# Editing a nanobody against bacterial thymidylate synthase

The target, a bacterial protein identified as thymidylate synthase (possibly a single domain): MQITHLLEYTSRTQLRQWLAENHQTAKECWVTVNRSKQPRTDCIPYVEAVEEALCFGWIDSTVKRLPDGRCAQRLSPRRKSSHWTDLNLQRCRSLAERGLMTEAGWQAMPE

The starting nanobody: QVQLVESGGGLVQPGRSLRLSCAASGYNISTRLVAWYRQAPGKQRELVASIFPRSLTDYADSVKGRFTISRDNGKNTVYLQMNSLKPEDTAVYYCNVIGLDYWGQGTQVTVSS

A model of the two together, with the target as the first chain:
Amino acid sequence: MQITHLLEYTSRTQLRQWLAENHQTAKECWVTVNRSKQPRTDCIPYVEAVEEALCFGWIDSTVKRLPDGRCAQRLSPRRKSSHWTDLNLQRCRSLAERGLMTEAGWQAMPE
Amino acid sequence: QVQLVESGGGLVQPGRSLRLSCAASGYNISTRLVAWYRQAPGKQRELVASIFPRSLTDYADSVKGRFTISRDNGKNTVYLQMNSLKPEDTAVYYCNVIGLDYWGQGTQVTVSS
Repeated sequence: MQITHLLEYTSRTQLRQWLAENHQTAKECWVTVNRSKQPRTDCIPYVEAVEEALCFGWIDSTVKRLPDGRCAQRLSPRRKSSHWTDLNLQRCRSLAERGLMTEAGWQAMPE
Repeated sequence: QVQLVESGGGLVQPGRSLRLSCAASGYNISTRLVAWYRQAPGKQRELVASIFPRSLTDYADSVKGRFTISRDNGKNTVYLQMNSLKPEDTAVYYCNVIGLDYWGQGTQVTVSS
């Protein structure tokens, strides 16, 4: 799988804005994330990218390691049949408590 | 102005059932994450069950298989069916819309022989 567009953001706010504008029309994005325990300021913590994806009905999938130690994380819309883990439900509850969850995120949940 | 009114509590014997209701007014709860909490004397308020805007639910381990949370969007009401009640379930039960800083009076559930 090739990285076609890499969003080199340093804050979750930048990713949130991209998702707000593109979540209905885009088929995927790749965003730079930190998946290590050592903090970095040149990319978004992985968990924060996962949280923003959940807010808009998107999900993380494939990851590729970059030469500089960052990771390129693929995000894409959830399929209607996707499985919801207990961890994802806990994250959604936390996001709702923080006022971050959007209608798109709620609508992605199974009926 | 949001109001959440809990009802359906009472004194019951162990092994019996109660159904709690959380009726909302001034706010449409069908699109929100709603949870039941309980607080026993001298203890912190704890999460019992949650219902997400669609159909997903989750439960505290201590009540799984005994309690069921549900929603009637036509009545703007969330329910907690409590089966096989134990003395350890004795508490004041509150409903809350997650992210909304409003708490009603709650409804007392007492399970005693």

The target site comprises L89, Q90, R93, A96, E97, E103, W106 and Q107 in helices, and W84, M109, P110 and E111 in loops. The nanobody reaches it through its loops CDR1, CDR2 and CDR3, plus framework residue L47. Numbering runs sequentially along each chain and follows no antibody scheme.

Every structure and binding effect here is predicted, and none is measured. Each mutant is made from, and compared with, the best design so far, called the current lead.

## F52L, R54L and D58S

In CDR2, F52 rests on target L89, W106 and M109. Binder R54 hydrogen-bonds to target Q107, touches M109 and forms a salt bridge with E111, while binder D58 pairs with target R93. What happens when F52L, R54L and D58S remove a ring and two charges?

Result: The modelled interaction gets stronger, and this mutant becomes the current lead. The pose shifts: L52 keeps the same partners, L54 meets target L89 and P110, and S58 only grazes target R93. Binder P53 moves from target W106 to M109 and P110, and binder R32 reaches W106. Better nonpolar packing may outweigh the lost salt bridges, but no single edit can be credited.

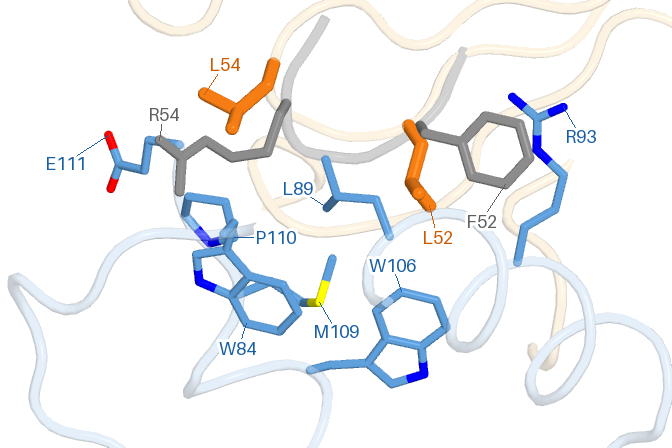
R54L and F52L, with the old binder laid onto the new pose, show old side chains in gray and new in orange, near target residues in blue, including L89, W106 and P110. In every panel, a dashed line is a polar contact in that particular model; some don't hold up in repeat predictions, and the text doesn't count them.

## S50F, P53V and S58R

Binder S50 and S58 skim target R93, and binder P53 lies against target M109 and P110. How do S50F, P53V and S58R fare together?

Result: The calculation strongly disfavors them and finds no reliable pose. Crowding or charge repulsion near target R93 could be responsible, as could losing the proline.

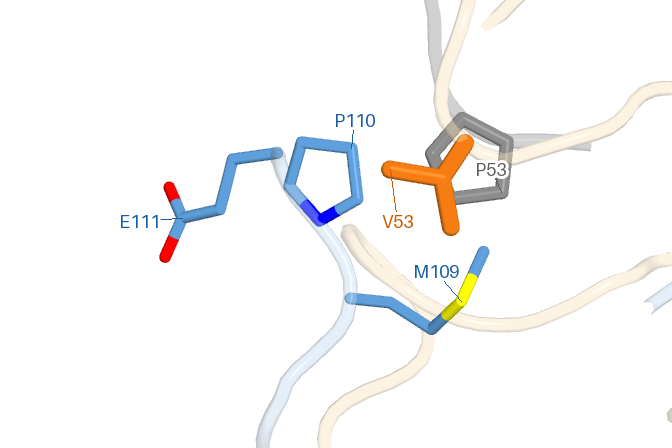
P53V is overlaid on the earlier pose beside target M109, P110 and E111.

## P53W

What if only the proline facing target M109 and P110 changes, with P53W supplying a broad aromatic ring?

Result: Predicted binding is much weaker, and the nanobody cannot be placed with confidence. Proline is compact and restricts the backbone, so it may hold CDR2 in a shape that suits this target loop.

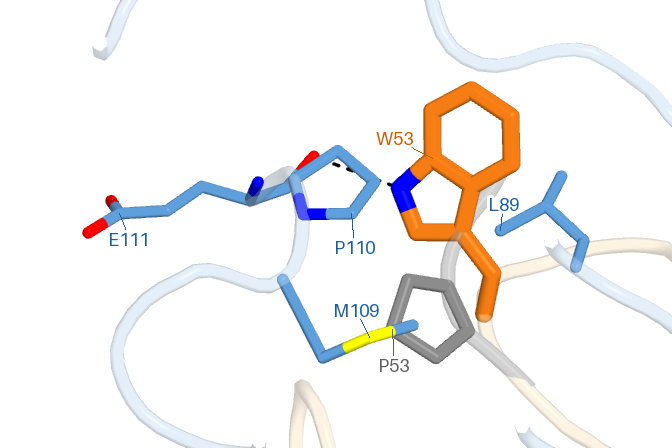
P53W appears with target L89, M109, P110 and E111.

## L33V

In CDR1, L33 leans on target R93. What does L33V, an exchange between two hydrophobic residues, do?

Result: This mutant is heavily disfavored by the calculation, with no dependable pose to inspect. Valine branches right beside the backbone, which may suit this position poorly.

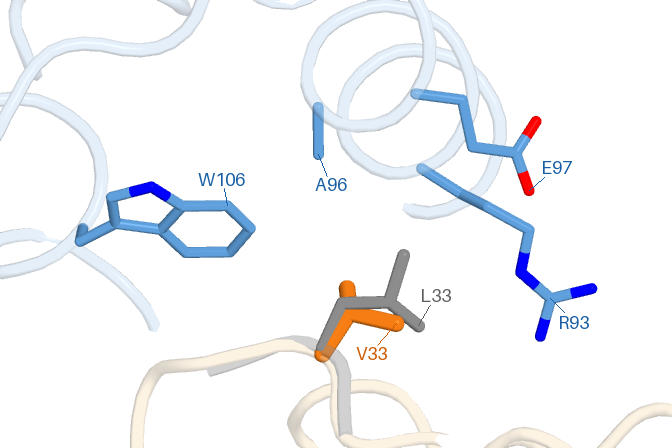
L33V is superimposed on the earlier pose near target R93, A96, E97 and W106.

## S30G, L33P and L54V

Binder S30 brushes target P110 and E111, binder L33 contacts target R93, and binder L54 sits on target L89 and P110. What follows from S30G, L33P and L54V?

Result: The modelled interaction gets far weaker, and its geometry is uncertain. Glycine loosens a backbone and proline constrains it, so CDR1 may be distorted, though the CDR2 edit could also matter.

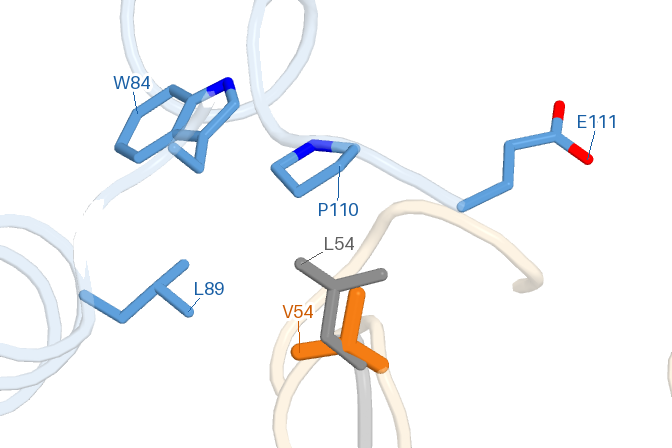
L54V is drawn with target W84, L89, P110 and E111.

## S30D, L56F and T57N

Binder L56 packs against target L89 and Q90, and its backbone hydrogen-bonds to R93. Binder T57 grazes that arginine, as S30 does target P110 and E111. How does the site receive S30D, L56F and T57N?

Result: The combination is strongly disfavored by the calculation, and no trustworthy pose emerges. Aspartate might repel target E111, or phenylalanine might displace the bonded backbone, but the effects cannot be separated.

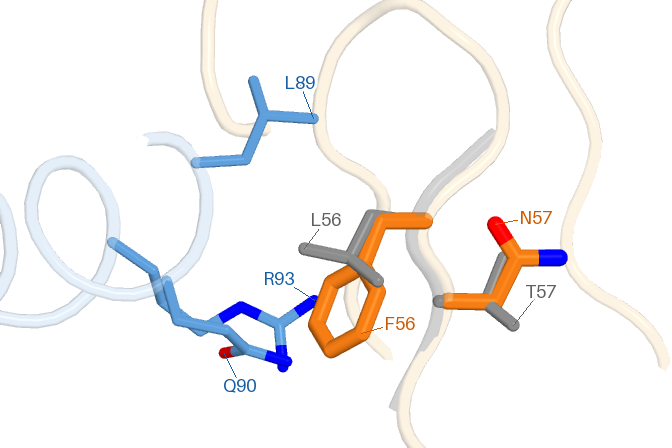
L56F and T57N are laid onto the earlier pose by target L89, Q90 and R93.

## L33Y

Binder L33 offers target R93 a purely aliphatic surface. What changes when L33Y brings a ring and a hydroxyl?

Result: The modelled interaction gets weaker. Y33 touches target L89, C92, R93 and M109 and hydrogen-bonds to the L89 backbone. Binder L56 gains target D86 but loses its bond to R93, and binder L52 loses target M109. The tyrosine seems to make its contacts at its neighbors' expense.

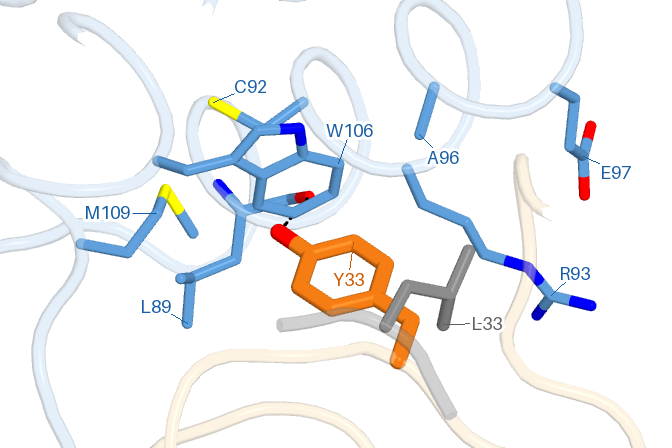
L33Y is shown among target residues including L89, C92, R93 and M109.

## I98L

In CDR3, I98 rests on target A96. Does it matter if I98L keeps the size and moves the branch point?

Result: Predicted binding falls sharply, leaving no convincing pose. The fit against target A96 may depend on isoleucine's shape, although there are no contacts to confirm this.

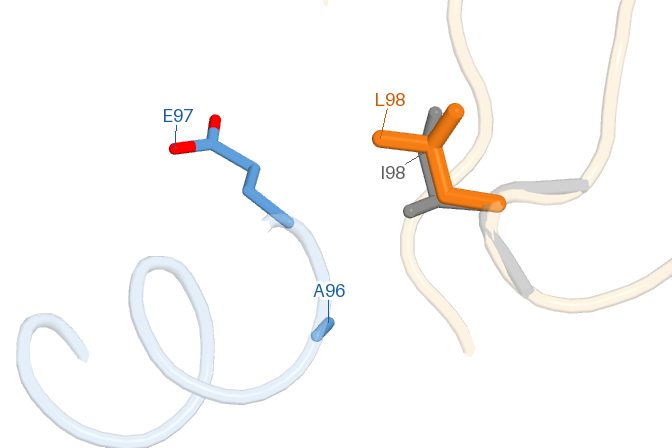
I98L is placed on the earlier pose next to target A96 and E97.

## T31Y, L33E and P53V

Binder T31 touches target M109 and E111, binder L33 meets target R93, and binder P53 meets target M109 and P110. What do T31Y, L33E and P53V produce?

Result: The calculation disfavors this mutant by a wide margin and settles on no clear pose. Glutamate could in principle pair with target R93, but replacing the leucine and proline may cost more than that offers.

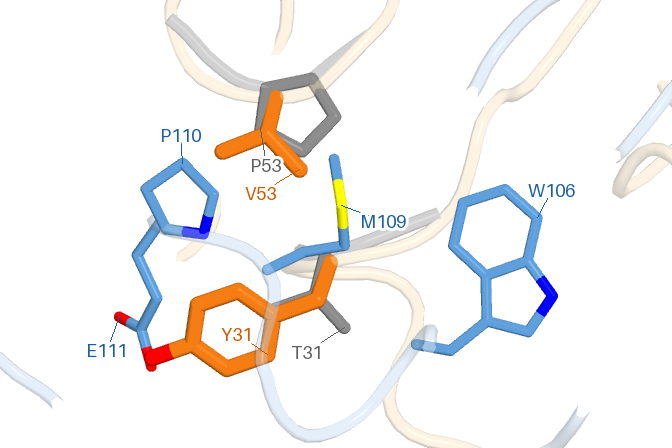
T31Y and P53V are overlaid on the earlier pose with target W106, M109, P110 and E111.

## L52F

Binder L52 nestles among target L89, W106 and M109. What if L52F restores the starting residue?

Result: The modelled interaction becomes much weaker, with no assured placement. With binder L54 and S58 present, leucine is preferred here, perhaps because the shifted pose leaves too little room for a rigid ring.

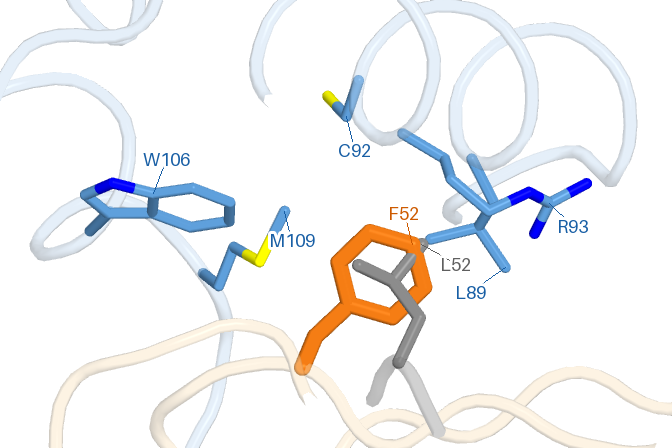
L52F is seen with target L89, C92, R93, W106 and M109.

## T31R

Binder T31 is a short, neutral residue against target M109 and E111. What comes of making it long and positive with T31R?

Result: The calculation strongly favors this edit, and the mutant becomes the current lead. R31 packs along target Q107, M109 and E111, hydrogen-bonds to the M109 backbone and forms a salt bridge with E111. Arginine's reach and charge probably suit this acidic end of the target chain.

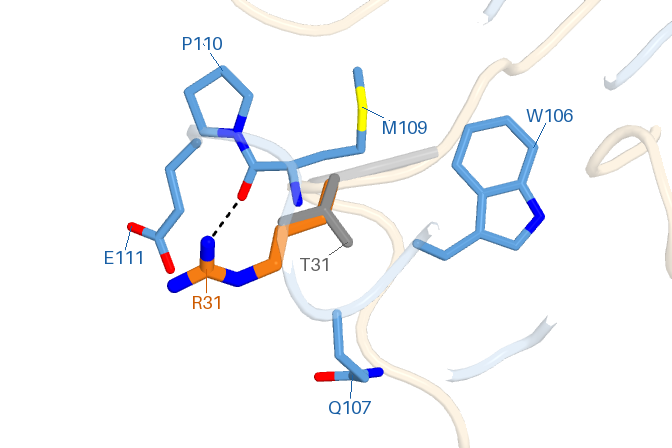
T31R is pictured with target W106, Q107, M109, P110 and E111.

## R32K

Binder R32 forms a salt bridge with target E103 and lies against W106. How does R32K, which keeps the charge, compare?

Result: Predicted binding is far weaker. K32 retains both contacts, but binder Y27 loses its hydrogen bond to target E103. Arginine may help organize this cluster, though one lost bond hardly explains so large a drop.

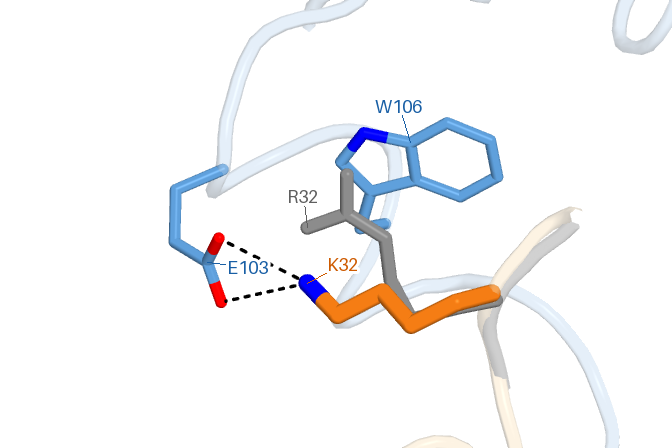
R32K appears beside target E103 and W106.

## I98Q

Binder I98 makes a nonpolar contact with target A96. What happens when I98Q puts an amide there?

Result: The mutant is disfavored by the calculation. Q98 still touches target A96 and adds a hydrogen bond to its backbone, while binder L52 gains target R93. The new bond may not repay the loss of isoleucine's shape and the cost of taking an amide out of water.

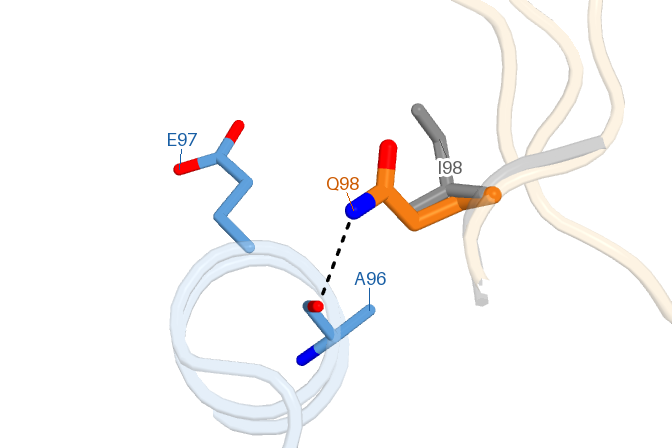
I98Q is drawn next to target A96 and E97.

## R32S

Binder R32 spans target E103 and W106. What if R32S leaves just a small polar side chain?

Result: The modelled interaction weakens. The salt bridge disappears, S32 scarcely reaches target W106, and binder Y27 again loses its bond to E103, though binder L52 gains target R93. Both replacements suggest that arginine supports Y27, but the contacts do not explain why serine costs less than lysine.

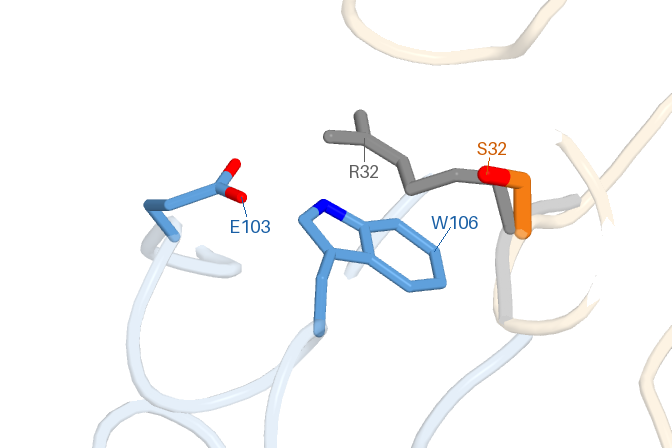
R32S is shown with target E103 and W106.

## R31F

Binder R31 touches target Q107, bonds to the M109 backbone and pairs with E111. How does the large but uncharged side chain of R31F do?

Result: The calculation strongly disfavors it. F31 lies on target W106 and Q107, with neither the salt bridge nor the hydrogen bond. This suggests that arginine's advantage comes from its polar tip more than from bulk.

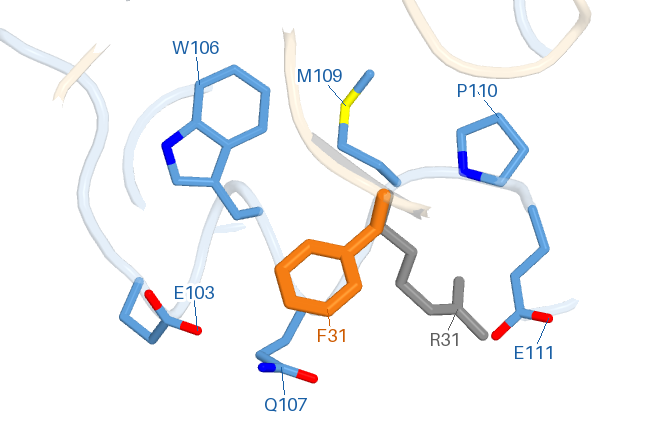
R31F sits among target residues including W106, Q107, M109 and E111.

## L33F, P53M and S58Q

In the current lead, L33 rests on target W106, P53 lies on target M109 and P110, and S58 skims target R93. What is the effect of enlarging all three with L33F, P53M and S58Q?

Result: Computed binding gets weaker. F33 reaches target C92, R93, W106 and M109, Q58 hydrogen-bonds to R93, and M53 keeps only P110. Binder I98 gains target E97, but binder R31, L52 and L54 lose packing against target M109, L89 and P110, respectively. The added bulk may unsettle the existing fit.

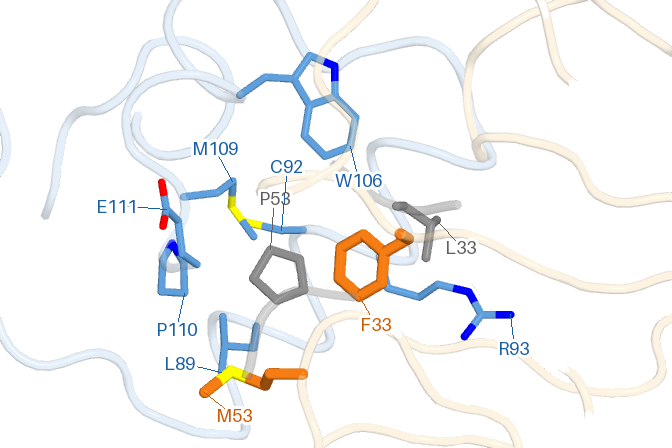
L33F and P53M appear with target residues including C92, R93, W106, M109 and P110.

## P53L, L54I and S58D

Binder P53 covers target M109 and P110, binder L54 also touches P110, and binder S58 brushes target R93. Where do P53L, L54I and S58D take the design?

Result: The modelled interaction gets much weaker. L53 meets target L89 and P110, I54 has no lasting contact, and D58 forms no salt bridge with target R93. Binder L33 loses target W106, and binder L52 loses target L89, so disrupted hydrophobic packing is a plausible cause.

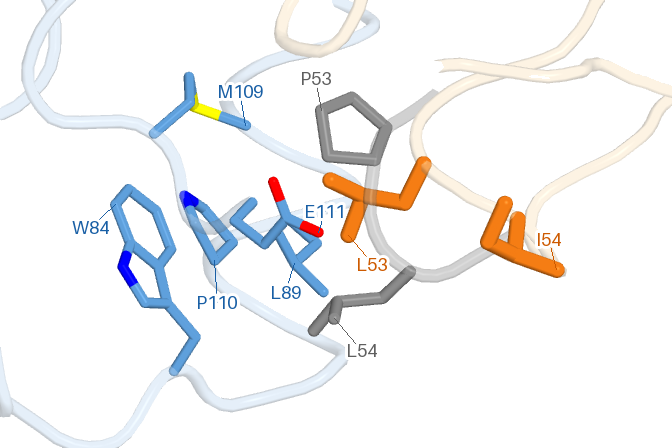
P53L and L54I are drawn with target W84, L89, M109, P110 and E111.

## S30N

Binder S30 lies at the fringe of target P110 and E111. What difference does S30N make?

Result: Predicted binding is essentially unchanged, and the edit is not kept. N30 contacts target E111 and binder L54 gains target L89, while binder R31 loses its packing against target M109. These changes may simply cancel.

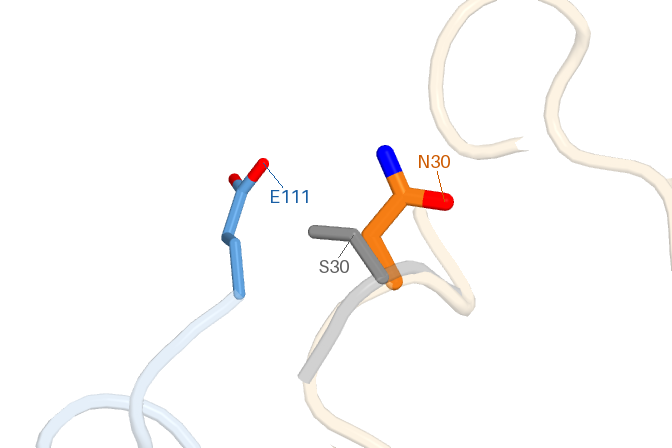
S30N is pictured beside target E111.

## L33A

Binder L33 leans against target W106. What if L33A trims it to a methyl group?

Result: The edit is disfavored by the calculation. A33 only grazes target R93 and W106. Binder L54 gains target L89 and a backbone bond to E111, and binder L52 trades target M109 for R93. Binder Y27 loses its bond to target E103, and R31 leaves target Q107. Leucine may therefore help seat both loops.

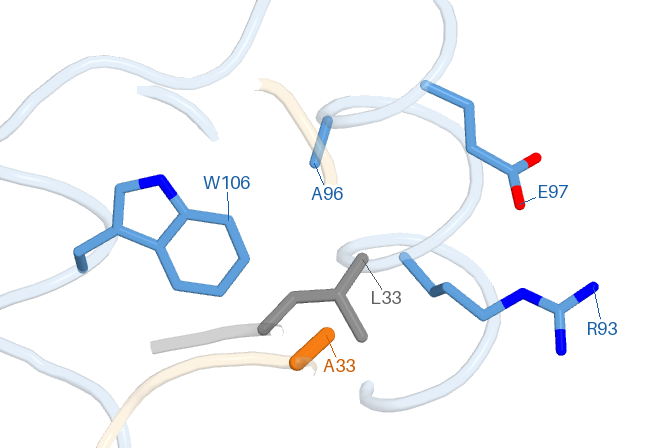
L33A is shown near target R93, A96, E97 and W106.

## What this target wants from a binder

The best design carries T31R, F52L, R54L and D58S: QVQLVESGGGLVQPGRSLRLSCAASGYNISRRLVAWYRQAPGKQRELVASILPLSLTSYADSVKGRFTISRDNGKNTVYLQMNSLKPEDTAVYYCNVIGLDYWGQGTQVTVSS

The calculation favors it far above the starting nanobody, and its interface is predicted with confidence.

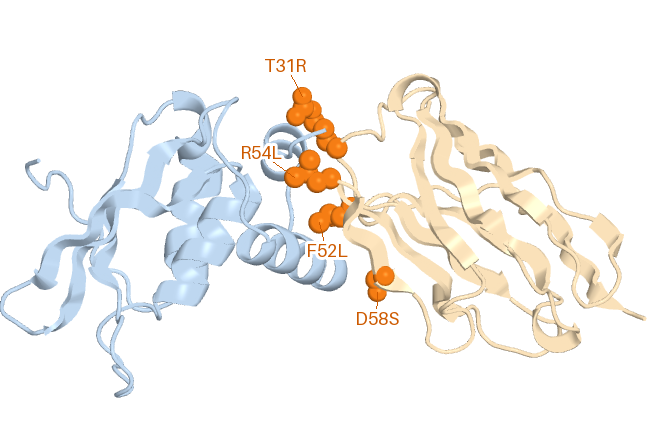
The whole final complex shows the target in pale blue and the binder in pale orange, with side chains that differ from the start as orange spheres.

In CDR1, the predictions favor two arginines facing the target's acidic residues. Binder R31 engages target E111 and the M109 backbone, while binder R32, alongside Y27, engages target E103. At position 32, positive charge alone is not enough.

Against target L89, W106, M109 and P110, they favor moderately sized nonpolar side chains: binder L33, L52, P53, L54 and L56, although L54 and L56 are never edited alone. Target R93 takes hydrogen bonds from binder S50 and the L56 backbone without needing an acidic partner. Isoleucine at binder position 98 suits target A96, and binder position 30 accepts serine or asparagine.

The predictions argue against aromatic rings at binder positions 33, 52 and 53, against shrinking L33, and against assuming that conservative edits such as R32K or I98L are safe. They also show that an edit can add contacts and still be disfavored, so each gain should be weighed against what neighboring residues lose.